An exposed phenylalanine near the N-terminus, followed closely by a run of acidic residues, is the most distinctive feature of this site on the DUF930 domain-containing protein from Microvirga. The binder is a nanobody. Nothing described here was made or tested in a laboratory; structures and binding effects alike are computed.

Target sequence: MLPLFEEETRLEQLCDLEAMAQIAALRLFLPDRVVAYAKADTRIVGDTLIADGAAFRSKRLWYGLSFTCGLSANRQAVESFAFTLGSEIPQRLWEKYNLPDPSLDSD

Starting binder sequence: QVQLVESGGGLVQAGGSLRLSCAASGFTFPVWRMEWYRQAPGKEREGVVRMRRRGHGTRYADSVKGRFTISRDNAKNTVYLQMNSLKPEDTAVYYCNVIYLTGGVIDPTYWGQGTQVTVSA

Folding the sequences together gives this model.
């Protein structure tokens, strides 16, 4: 029996790692953070985690992100990944979208 | 550094109520999610409720819906869990936990030591 929230968090973090790798491969950004639930909660359908309202940070700015993260049957690896980048999110909206400001970068 | 201190546990008769507190320090809005978990002897830890500071709503485990209510006091940086209509199966150590996402590589970093809730028949 899987824990209600812990497994969802683990899958979310696994998918966030994949998102950063995929975005970095475009060679347009230096992503160092992803918030999968910035504008909307994630959803899990079967072995797929869907983040329609995500955001990523590059060079201290936040940008919109949407992704679909297909997981292996044992949920230990990402098998497929699709994403769409969005526009820069103005700082006035960061609090509304659950995004940290730079003061939260303390170790 | 995030620190979490749970309190408010104890022994209560079935049908009774308890209010748990989780006082937090070392973190600020907006990145955190606060969750309550519980673990009974010999069982896996299970999620009870997940709360965000802003945005989308609170989710409860089906076993506690209608009986437990989460709330918070931002001025005191404290989250509360009101537990009503308690049942013996609610007996467990209750933990609060903060989730902070940085770069998609963060486990919940901070757990309190837990507070024991014992519900007698």
């Amino acid at each position: 029996m899987l824990p209600l929230f812990e497994e969802e968090t683990r899958l979310e973090q696994l998918c966030d790692l994949e998102a950063m790798a995929q975005i970095a491969a475009l060679r347009l950004f230096l992503p160092d953070r992803v918030v999968a639930y910035a504008k909307a909660d994630t959803r899990i359908v079967g072995d797929t985690l869907i983040a329609d309202g995500a955001a990523f940070r590059s060079k201290r700015l936040w940008y919109g992100l949407s992704f679909t993260c297909g997981l292996s049957a044992n949920r230990q690896a990402v098998e497929s990944f699709a994403f769409t980048l969005g526009s820069e999110i103005p700082q006035r909206l960061w609090e509304k979208y659950n995004l940290p400001d730079p003061s939260l970068d303390s170790d | 550094q995030v620190q979490l201190v749970e309190s408010g546990g104890g022994l209560v008769q079935a049908g009774g109520s308890l209010r748990l507190s989780c006082a937090a320090s070392g973190f600020t809005f907006p990145v955190w999610r606060m969750e309550w978990y519980r673990q009974a002897p010999g069982k896996e830890r299970e999620g009870v409720v997940r709360m965000r500071r802003r945005g989308h709503g609170t989710r409860y485990a089906d076993s506690v819906k209608g009986r437990f209510t989460i709330s918070r006091d931002n001025a005191k940086n404290t989250v509360y869990l009101q537990m009503n209509s308690l049942k013996p199966e609610d007996t467990a150590v209750y933990y609060c936990n903060v989730i902070y996402l940085t770069g998609g590589v963060i486990d919940p970093t901070y757990w309190g030591q837990g507070t024991q809730v014992t519900v007698s028949a």

Residues are numbered sequentially along each chain. The phenylalanine is target Phe5, and Glu6, Glu8 and Glu12 follow it. In the starting model, binder arginines faced this acidic stretch: Arg33 paired with Glu12, Arg45 with Glu6, and Arg50 and Arg59 with Glu8. Arg52 reached target Asp41, while CDR3 lay near target Thr9, Arg33 and Tyr37.

The first design combined Phe29Ser in CDR1 with Tyr100Arg in CDR3. Phe29 had made slight contact with target Glu95 and Leu104, and Tyr100 with target Pro100, Leu104 and Asp105. Together, the substitutions were predicted to help binding, and this design became the running best. Ser29 packed against Leu104, and Arg100 formed a salt bridge with target Asp107. The new charge pairing may have contributed, though the two substitutions were not separated.

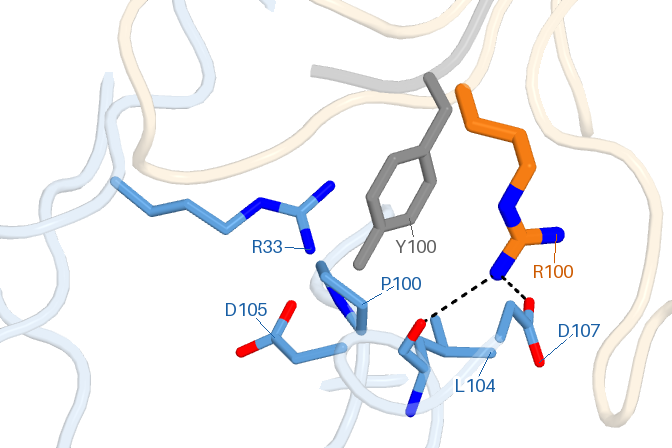
Close-up of Tyr100Arg near target Arg33, Pro100, Leu104, Asp105 and Asp107, with the old side chain gray, the new one orange and the target's residues blue. Only one of the repeated predictions is pictured each time, with dashes for its possible hydrogen bonds; some don't hold up in repeat predictions, and the text doesn't count them.

The next design carried Val48Pro in the framework, with Arg100Asn and Gly104Arg in CDR3. Val48 had lightly touched target Phe5, Arg100 had paired with Asp107, and Gly104 had lain near target Asp32 and Arg33. Predicted affinity was greatly decreased relative to the running best, which was retained. No reliable placement emerged; proline's restricted backbone may have contributed, but the cause cannot be assigned.

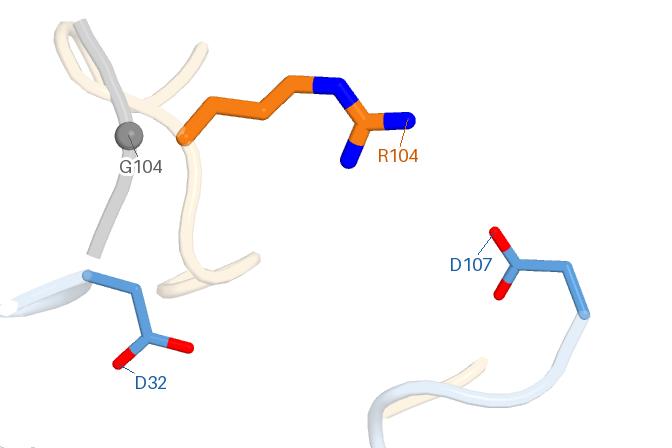
Close-up of Gly104Arg near target Asp32 and Asp107.

Arg50Asn in CDR2 was then paired with Thr102Trp in CDR3. Arg50 had packed on target Phe5, hydrogen-bonded to its backbone and to Thr9, and formed a salt bridge with Glu8. Thr102 had used its own backbone to hydrogen-bond target Arg33. The predicted affinity of this design trailed far behind that of the running best, which stood. The model gave no dependable pose. Neutral asparagine could not replace the charge pairing with Glu8, a plausible part of the loss.

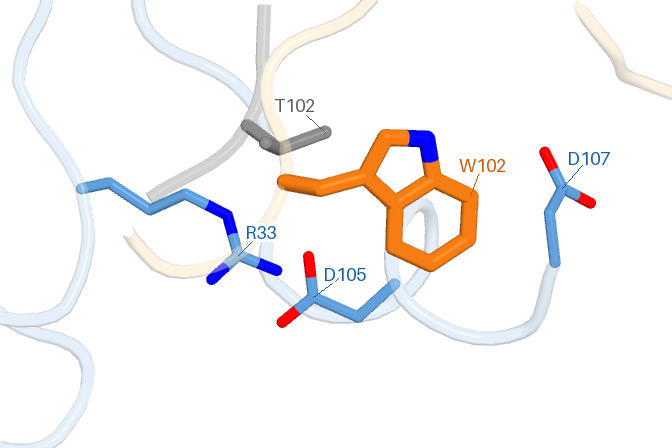
Close-up of Thr102Trp near target Arg33, Asp105 and Asp107.

Another design joined the framework substitutions Gly47Glu and Val48Leu to Leu101Ser in CDR3. Gly47 had brushed target Pro3, Leu4 and Phe5, Val48 had touched Phe5, and Leu101 had lain near target Arg33 and Pro100. The combination was predicted to leave binding about as it was, and the running best was kept. Glu47 packed on Leu4 and Phe5 and hydrogen-bonded to the backbone of Leu4, Phe5 and Glu6. Ser101 hydrogen-bonded target Tyr37, while binder Tyr37 lost its contacts with Pro3 and Glu6. The like charge of nearby Glu6 may have offset what Glu47 gained.

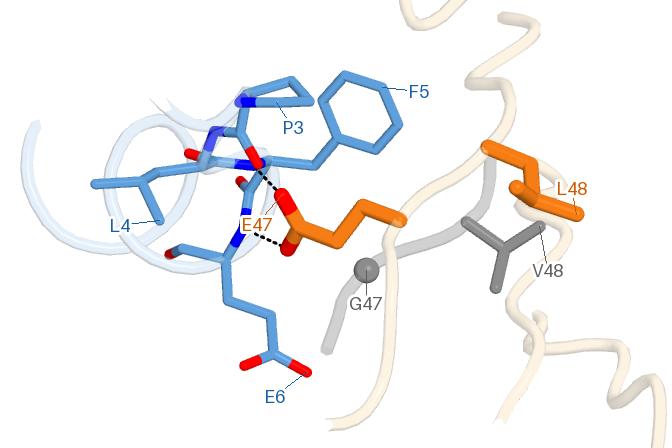
Close-up of Gly47Glu and Val48Leu near target Pro3, Leu4, Phe5 and Glu6.

Gly47Glu returned with two CDR3 substitutions, Val105Leu and Asp107Pro. Besides the slight contacts of Gly47, Val105 had touched target Leu17 and binder Asp107 had touched target Gln13. This form was predicted to grip the target less tightly, and it was not carried forward. Its pose was unreliable. Glu47 had been tolerated in the preceding combination, so proline's rigidity at position 107 is one possible cause, not an established one.

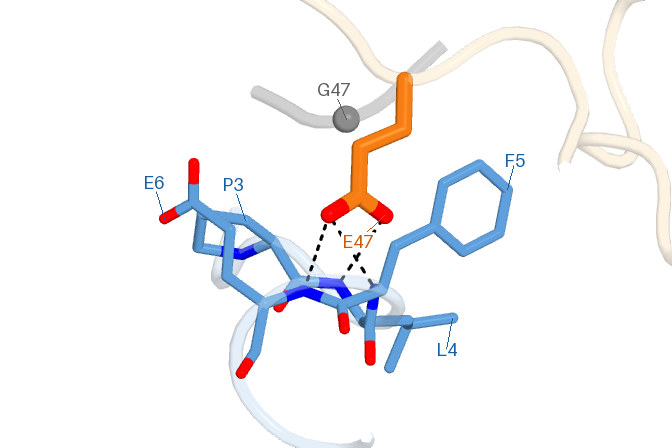
Close-up of Gly47Glu near target Pro3, Leu4, Phe5 and Glu6.

Three neighboring CDR3 substitutions followed: Thr102Val, Gly103Ser and Val105Ile. Thr102 had made its backbone hydrogen bond to target Arg33, Gly103 had lightly touched Arg57, and Val105 had touched Leu17. Binding was predicted to be essentially unchanged, and the running best stayed in place. Val102 kept the hydrogen bond, which did not depend on the side chain. Ser103 lay near target Asp32, Arg33, Arg57 and Asp105, and Ile105 packed on Leu17. Arg50 exchanged its hydrogen bonds at Phe5 and Thr9 for an added salt bridge with Asp41.

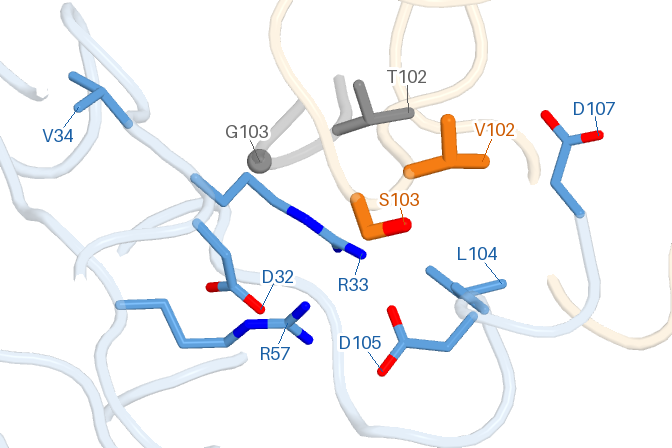
Close-up of Thr102Val and Gly103Ser near target Asp32, Arg33, Val34, Arg57, Leu104, Asp105 and Asp107.

Arg54Gln in CDR2 was combined with Leu101Trp and Thr102Phe in CDR3. Arg54 had formed a salt bridge with target Glu95, hydrogen-bonded to its backbone and packed on Glu95 and Lys96. Leu101 had touched target Arg33 and Pro100, and Thr102 had hydrogen-bonded Arg33 through its backbone. Predicted affinity roughly matched the running best, which was retained. Gln54 still hydrogen-bonded to the backbone of Glu95 and packed on Lys96 and Asn98. Trp101 and Phe102 made only slight contacts. Glutamine's polarity probably preserved part of arginine's role.

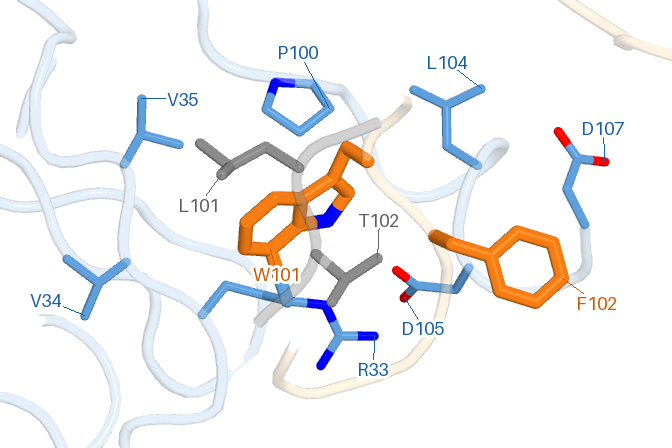
Close-up of Leu101Trp and Thr102Phe near target Arg33, Val34, Val35, Pro100, Leu104, Asp105 and Asp107.

Phe27Tyr in CDR1 was tried with Thr102Val and Gly104Ser in CDR3. Phe27 had no steady target contact, Thr102 had its backbone hydrogen bond to target Arg33, and Gly104 had touched Asp32 and Arg33. The predicted affinity about equaled that of the running best, which was kept. Tyr27 still made no steady contact, Val102 again preserved the hydrogen bond, and Ser104 lay near Asp32. Such modest local changes fit a neutral result.

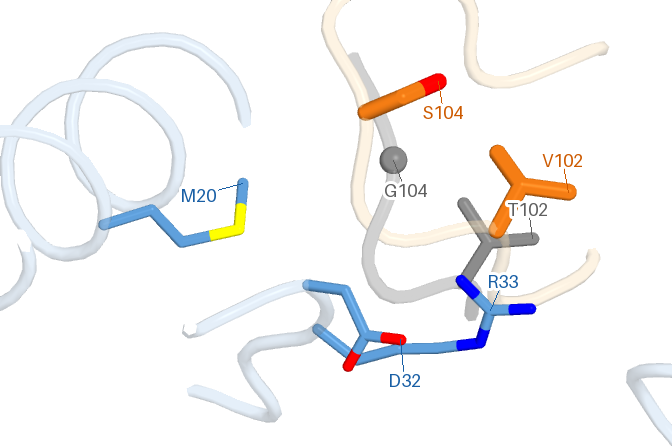
Close-up of Thr102Val and Gly104Ser near target Met20, Asp32 and Arg33.

Position 27 changed again, as Phe27Asn, alongside Arg54Lys and Gly104Ser. Phe27 had lacked steady contact, Arg54 had bonded to and packed around target Glu95, and Gly104 had touched Asp32 and Arg33. The substitutions were predicted to leave binding much as it was, and the running best was unchanged. Asn27 remained unengaged, and Lys54 lost steady contact altogether. Arg50 gained a salt bridge with Asp41, which may have compensated.

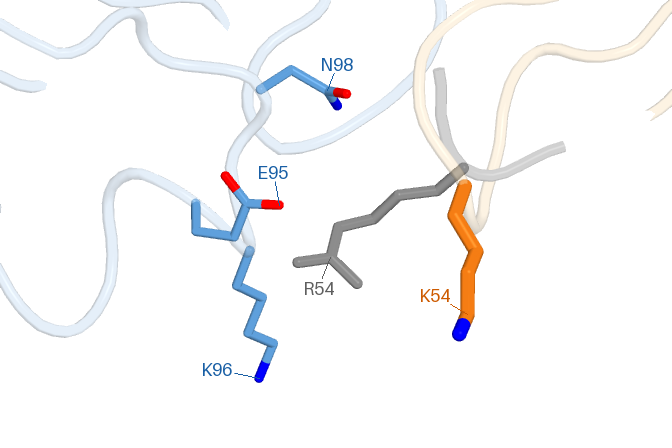
Close-up of Arg54Lys near target Glu95, Lys96 and Asn98.

The following design contained Thr28Ser in CDR1, Gly47Ala in the framework and Thr102Val in CDR3. Thr28 had hydrogen-bonded target Asp107, Gly47 had brushed Pro3, Leu4 and Phe5, and Thr102 had made its backbone bond to target Arg33. This form was predicted to grip the target far less tightly, so the running best stood. No trustworthy pose was obtained. Val102 had been tolerated twice, but the contacts do not show which other change mattered.

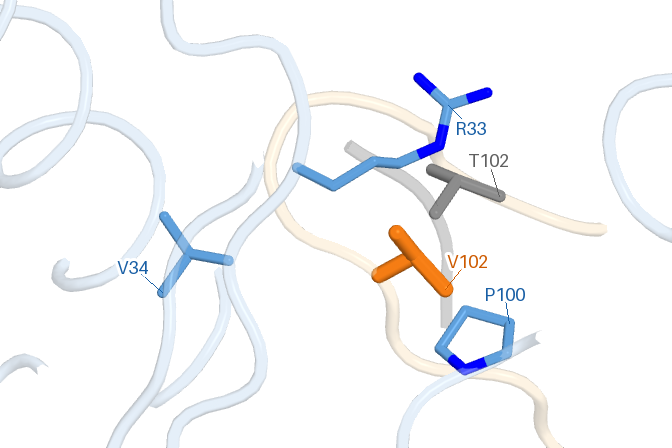
Close-up of Thr102Val near target Arg33, Val34 and Pro100.

Val48Asn was next paired with Arg50Glu. Val48 had touched target Phe5, while Arg50 had packed on Phe5, paired with Glu8 and hydrogen-bonded Thr9. The pair was predicted to hurt binding severely and was not carried forward. The binder could not be placed with confidence. Glu50 would put a negative charge where Arg50 had met Glu8, so repulsion is a likely contributor.

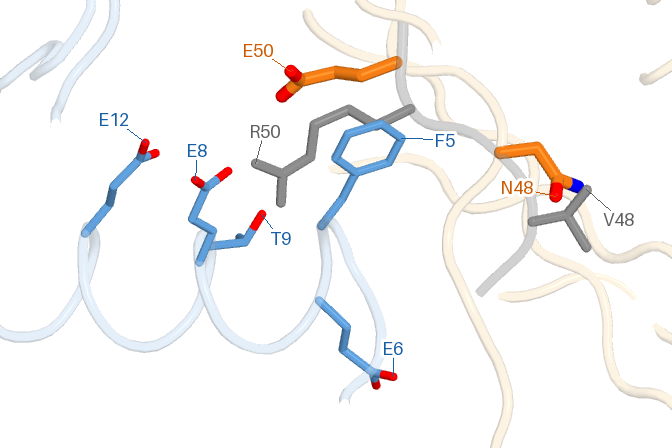
Close-up of Val48Asn and Arg50Glu near target Phe5, Glu6, Glu8, Thr9 and Glu12.

Three CDR2 arginines changed together in Arg50Val, Arg52Asn and Arg54Glu. They had formed salt bridges with target Glu8 (Arg50), Glu12 and Asp41 (Arg52), and Glu95 (Arg54). Predicted affinity was greatly decreased relative to the running best, which remained in place. No dependable pose was found. Removing so much positive charge opposite acidic residues probably weakened the interface, although the individual contributions are unknown.

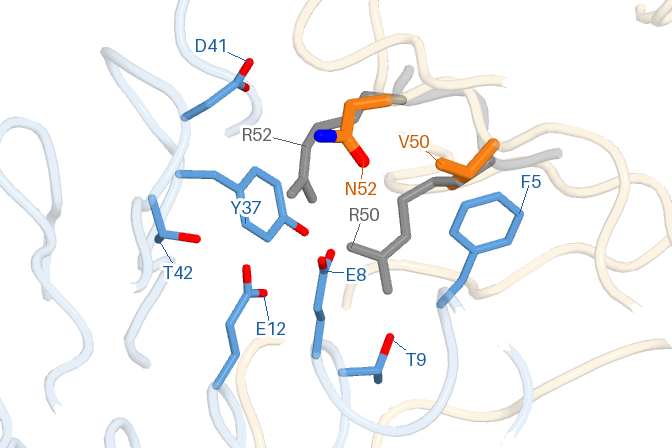
Close-up of Arg50Val and Arg52Asn near target Phe5, Glu8, Thr9, Glu12, Tyr37, Asp41 and Thr42.

Arg53Ser in CDR2 was then combined with Leu101Val and Gly103Asn in CDR3. Arg53 had paired with target Glu95, Leu101 had touched target Arg33 and Pro100, and Gly103 had touched Arg57. The predicted affinity was about equal to that of the running best, which was kept. Ser53 only grazed Asn98, whereas Val101 packed on Pro100 and Asn103 packed on Asp105, with a backbone hydrogen bond to Arg57. These CDR3 contacts may have balanced the lost charge pairing.

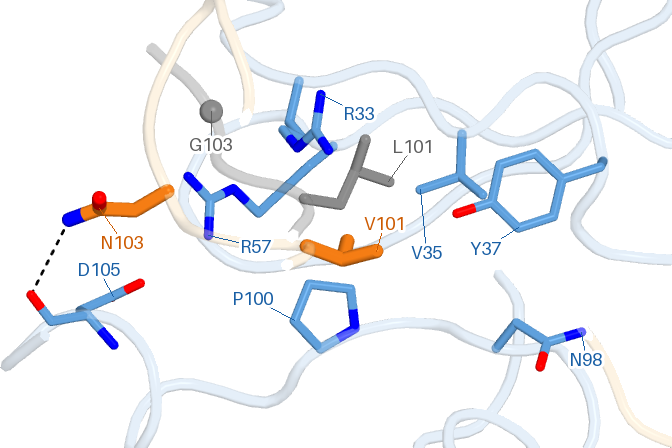
Close-up of Leu101Val and Gly103Asn, the old binder laid onto the new pose, near target Arg33, Val35, Tyr37, Arg57, Asn98, Pro100 and Asp105.

A further design combined Val48Leu with Leu101Tyr and Gly103Tyr. Val48 had touched target Phe5, Leu101 had lain near target Arg33 and Pro100, and Gly103 had touched Arg57. Together they were predicted to strengthen binding, and this design became the running best. Leu48 changed little at Phe5. Tyr101 packed on target Arg33 and Pro100 and hydrogen-bonded Tyr37 and the backbone of Asn98; Tyr103 packed on Arg57 and Asp105 and hydrogen-bonded Asp105. The tyrosines' combined aromatic and polar character probably helped, even as binder Arg100 lost its salt bridge with Asp107.

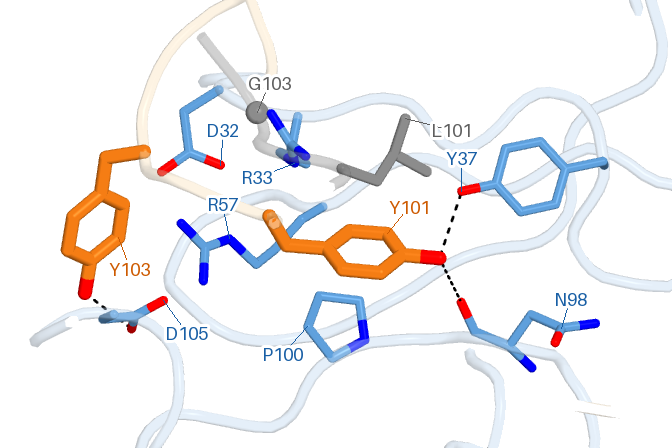
Close-up of Leu101Tyr and Gly103Tyr near target Asp32, Arg33, Tyr37, Arg57, Asn98, Pro100 and Asp105.

Against that background, Phe27Tyr was paired with Leu48Tyr. Phe27 had lightly touched target Asp107, and Leu48 had touched Phe5. This form was predicted to grip the target far less tightly, and the running best was retained. Tyr27 lost its slight contact, while Tyr48 touched Leu2 and Phe5. Binder Glu35 and Tyr37 also packed on Phe5. Tyrosine's extra bulk at position 48 may have been unfavorable, but the contacts alone do not explain so large a loss.

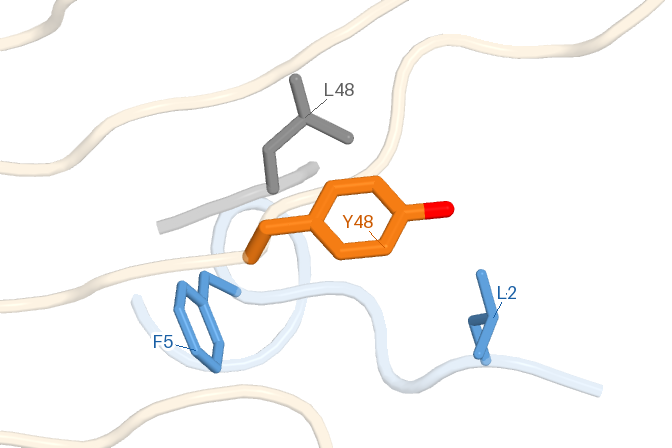
Close-up of Leu48Tyr near target Leu2 and Phe5.

Gly47Ala reappeared with Arg54Ser and Asp107Ser. Gly47 had brushed target Pro3, Leu4 and Phe5; Arg54 had paired with Glu95 and made a backbone hydrogen bond to Asn98; binder Asp107 had formed a salt bridge with target Arg33. The combination was predicted to hurt binding severely, leaving the running best in place. Its pose was not reliable. Serine could replace neither salt bridge, a likely but unisolated cause.

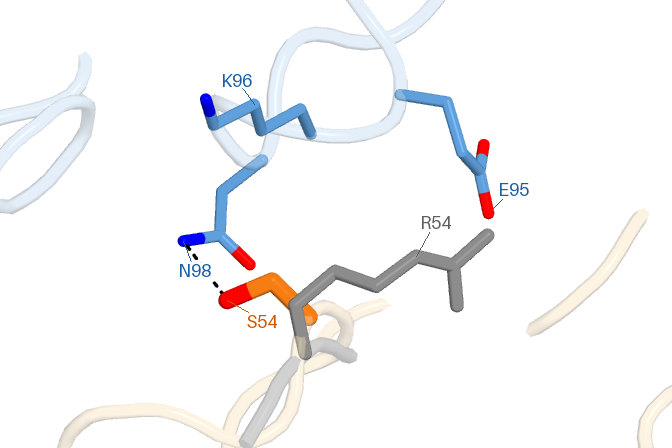
Close-up of Arg54Ser near target Glu95, Lys96 and Asn98.

Pro30Asp in CDR1, Arg54Tyr in CDR2 and Tyr103Ser in CDR3 were introduced together. Pro30 had no steady target contact, Arg54 had engaged Glu95 and Asn98, and Tyr103 had packed on Arg57 and Asp105 and hydrogen-bonded Asp105. Predicted affinity was greatly increased relative to the running best, which this design replaced. Tyr54 hydrogen-bonded Glu95, packed on Glu95 and Lys96, and kept the backbone bond to Asn98. Asp30 and Ser103 made only slight contacts, while binder Trp32 now packed on target Tyr37. Tyrosine's mix of aromatic surface and polarity may suit position 54, but the gain belongs to the combination.

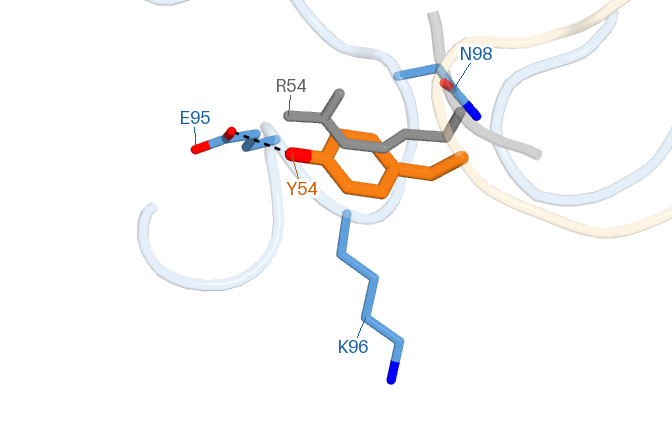
Close-up of Arg54Tyr near target Glu95, Lys96 and Asn98.

Asp30Ala, Gly47Tyr and Val105Lys were then applied to this design. Asp30 had touched target Pro100 and Leu104, Gly47 had brushed Pro3, Leu4 and Phe5, and Val105 had touched Leu17. The predicted affinity trailed far behind that of the running best, which was kept. Ala30 packed on Glu95 and Tyr47 on Phe5, but binder Trp32 lost its packing on target Tyr37, Asn98 and Leu99. Losing that aromatic contact may explain part of the decline.

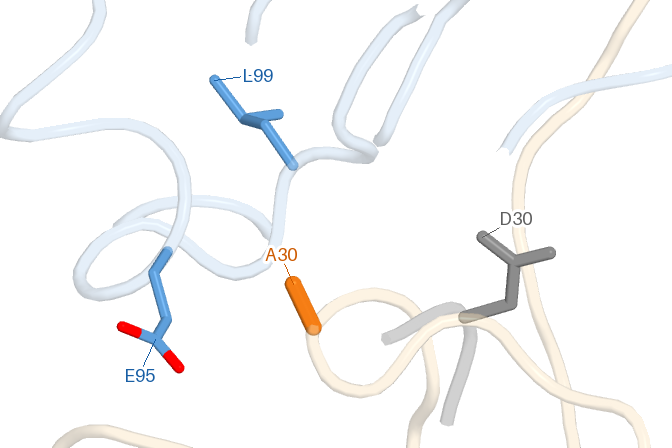
Close-up of Asp30Ala, the old binder laid onto the new pose, near target Glu95 and Leu99.

Leu48Met was combined with Ile106Leu and Asp107Glu in CDR3. Leu48 had touched target Phe5, Ile106 had packed on Gln13 and Leu17, and binder Asp107 had touched Gln13. These substitutions were predicted to weaken binding greatly, and the running best was again retained. Met48 and Leu106 kept similar contacts, and Glu107 gained a backbone hydrogen bond to Gln13. Trp32 again lost its packing on target Tyr37, Asn98 and Leu99, which may have outweighed that gain.

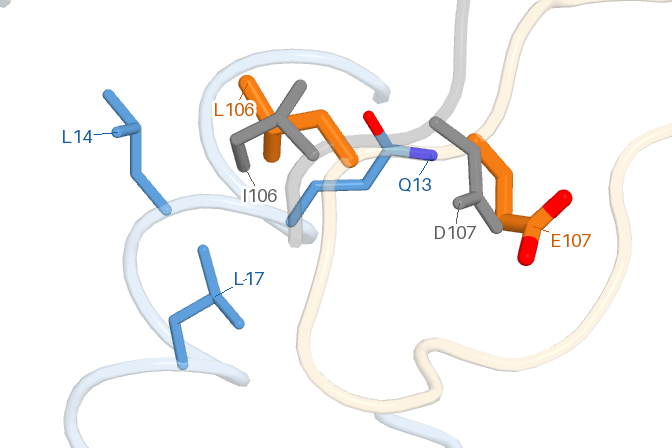
Close-up of Ile106Leu and Asp107Glu near target Gln13, Leu14 and Leu17.

The overall best was therefore the design that introduced Asp30, Tyr54 and Ser103, predicted to bind far better than the starting binder. It also carried Ser29, Leu48, Arg100 and Tyr101.

Final binder sequence: QVQLVESGGGLVQAGGSLRLSCAASGFTSDVWRMEWYRQAPGKEREGLVRMRRYGHGTRYADSVKGRFTISRDNAKNTVYLQMNSLKPEDTAVYYCNVIRYTSGVIDPTYWGQGTQVTVSA

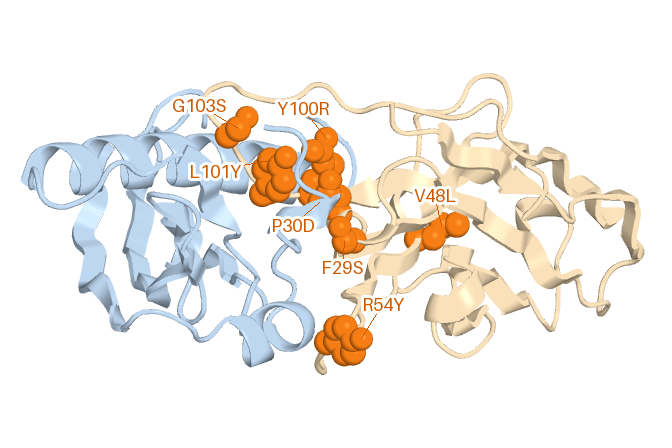
The whole final complex, with the target pale blue, the binder pale orange and the side chains that differ from the start shown as orange spheres.

The predictions favor a binder that meets this target's acidic surface with arginine. Arg50 is the clearest case: asparagine, glutamate and valine there all accompanied large predicted losses, though always with other substitutions. Arg33, Arg45, Arg52 and Arg59 complete the charged network around Glu6, Glu8, Glu12 and Asp41. Aromatic residues serve the neighboring surface, with Trp32 packing on target Tyr37, Asn98, Leu99 and Pro100, Tyr54 on Glu95 and Lys96, and Tyr101 on target Arg33 and Pro100.

Position 54 tolerated glutamine and lysine, whereas glutamate and serine appeared only in failed combinations. Position 103 accepted small polar residues as well as tyrosine. Near Phe5, the predictions favor keeping Gly47, since alanine and tyrosine accompanied large losses and glutamate gave no gain. They also favor leucine at position 48 over proline, asparagine, tyrosine or methionine. Binder Asp107 is best left alone, as proline, serine and glutamate all coincided with weaker predicted binding. At Gln13 and Leu17, hydrophobic Ile106 remains a sound choice. Because most substitutions were tested together, these preferences are guides rather than isolated effects.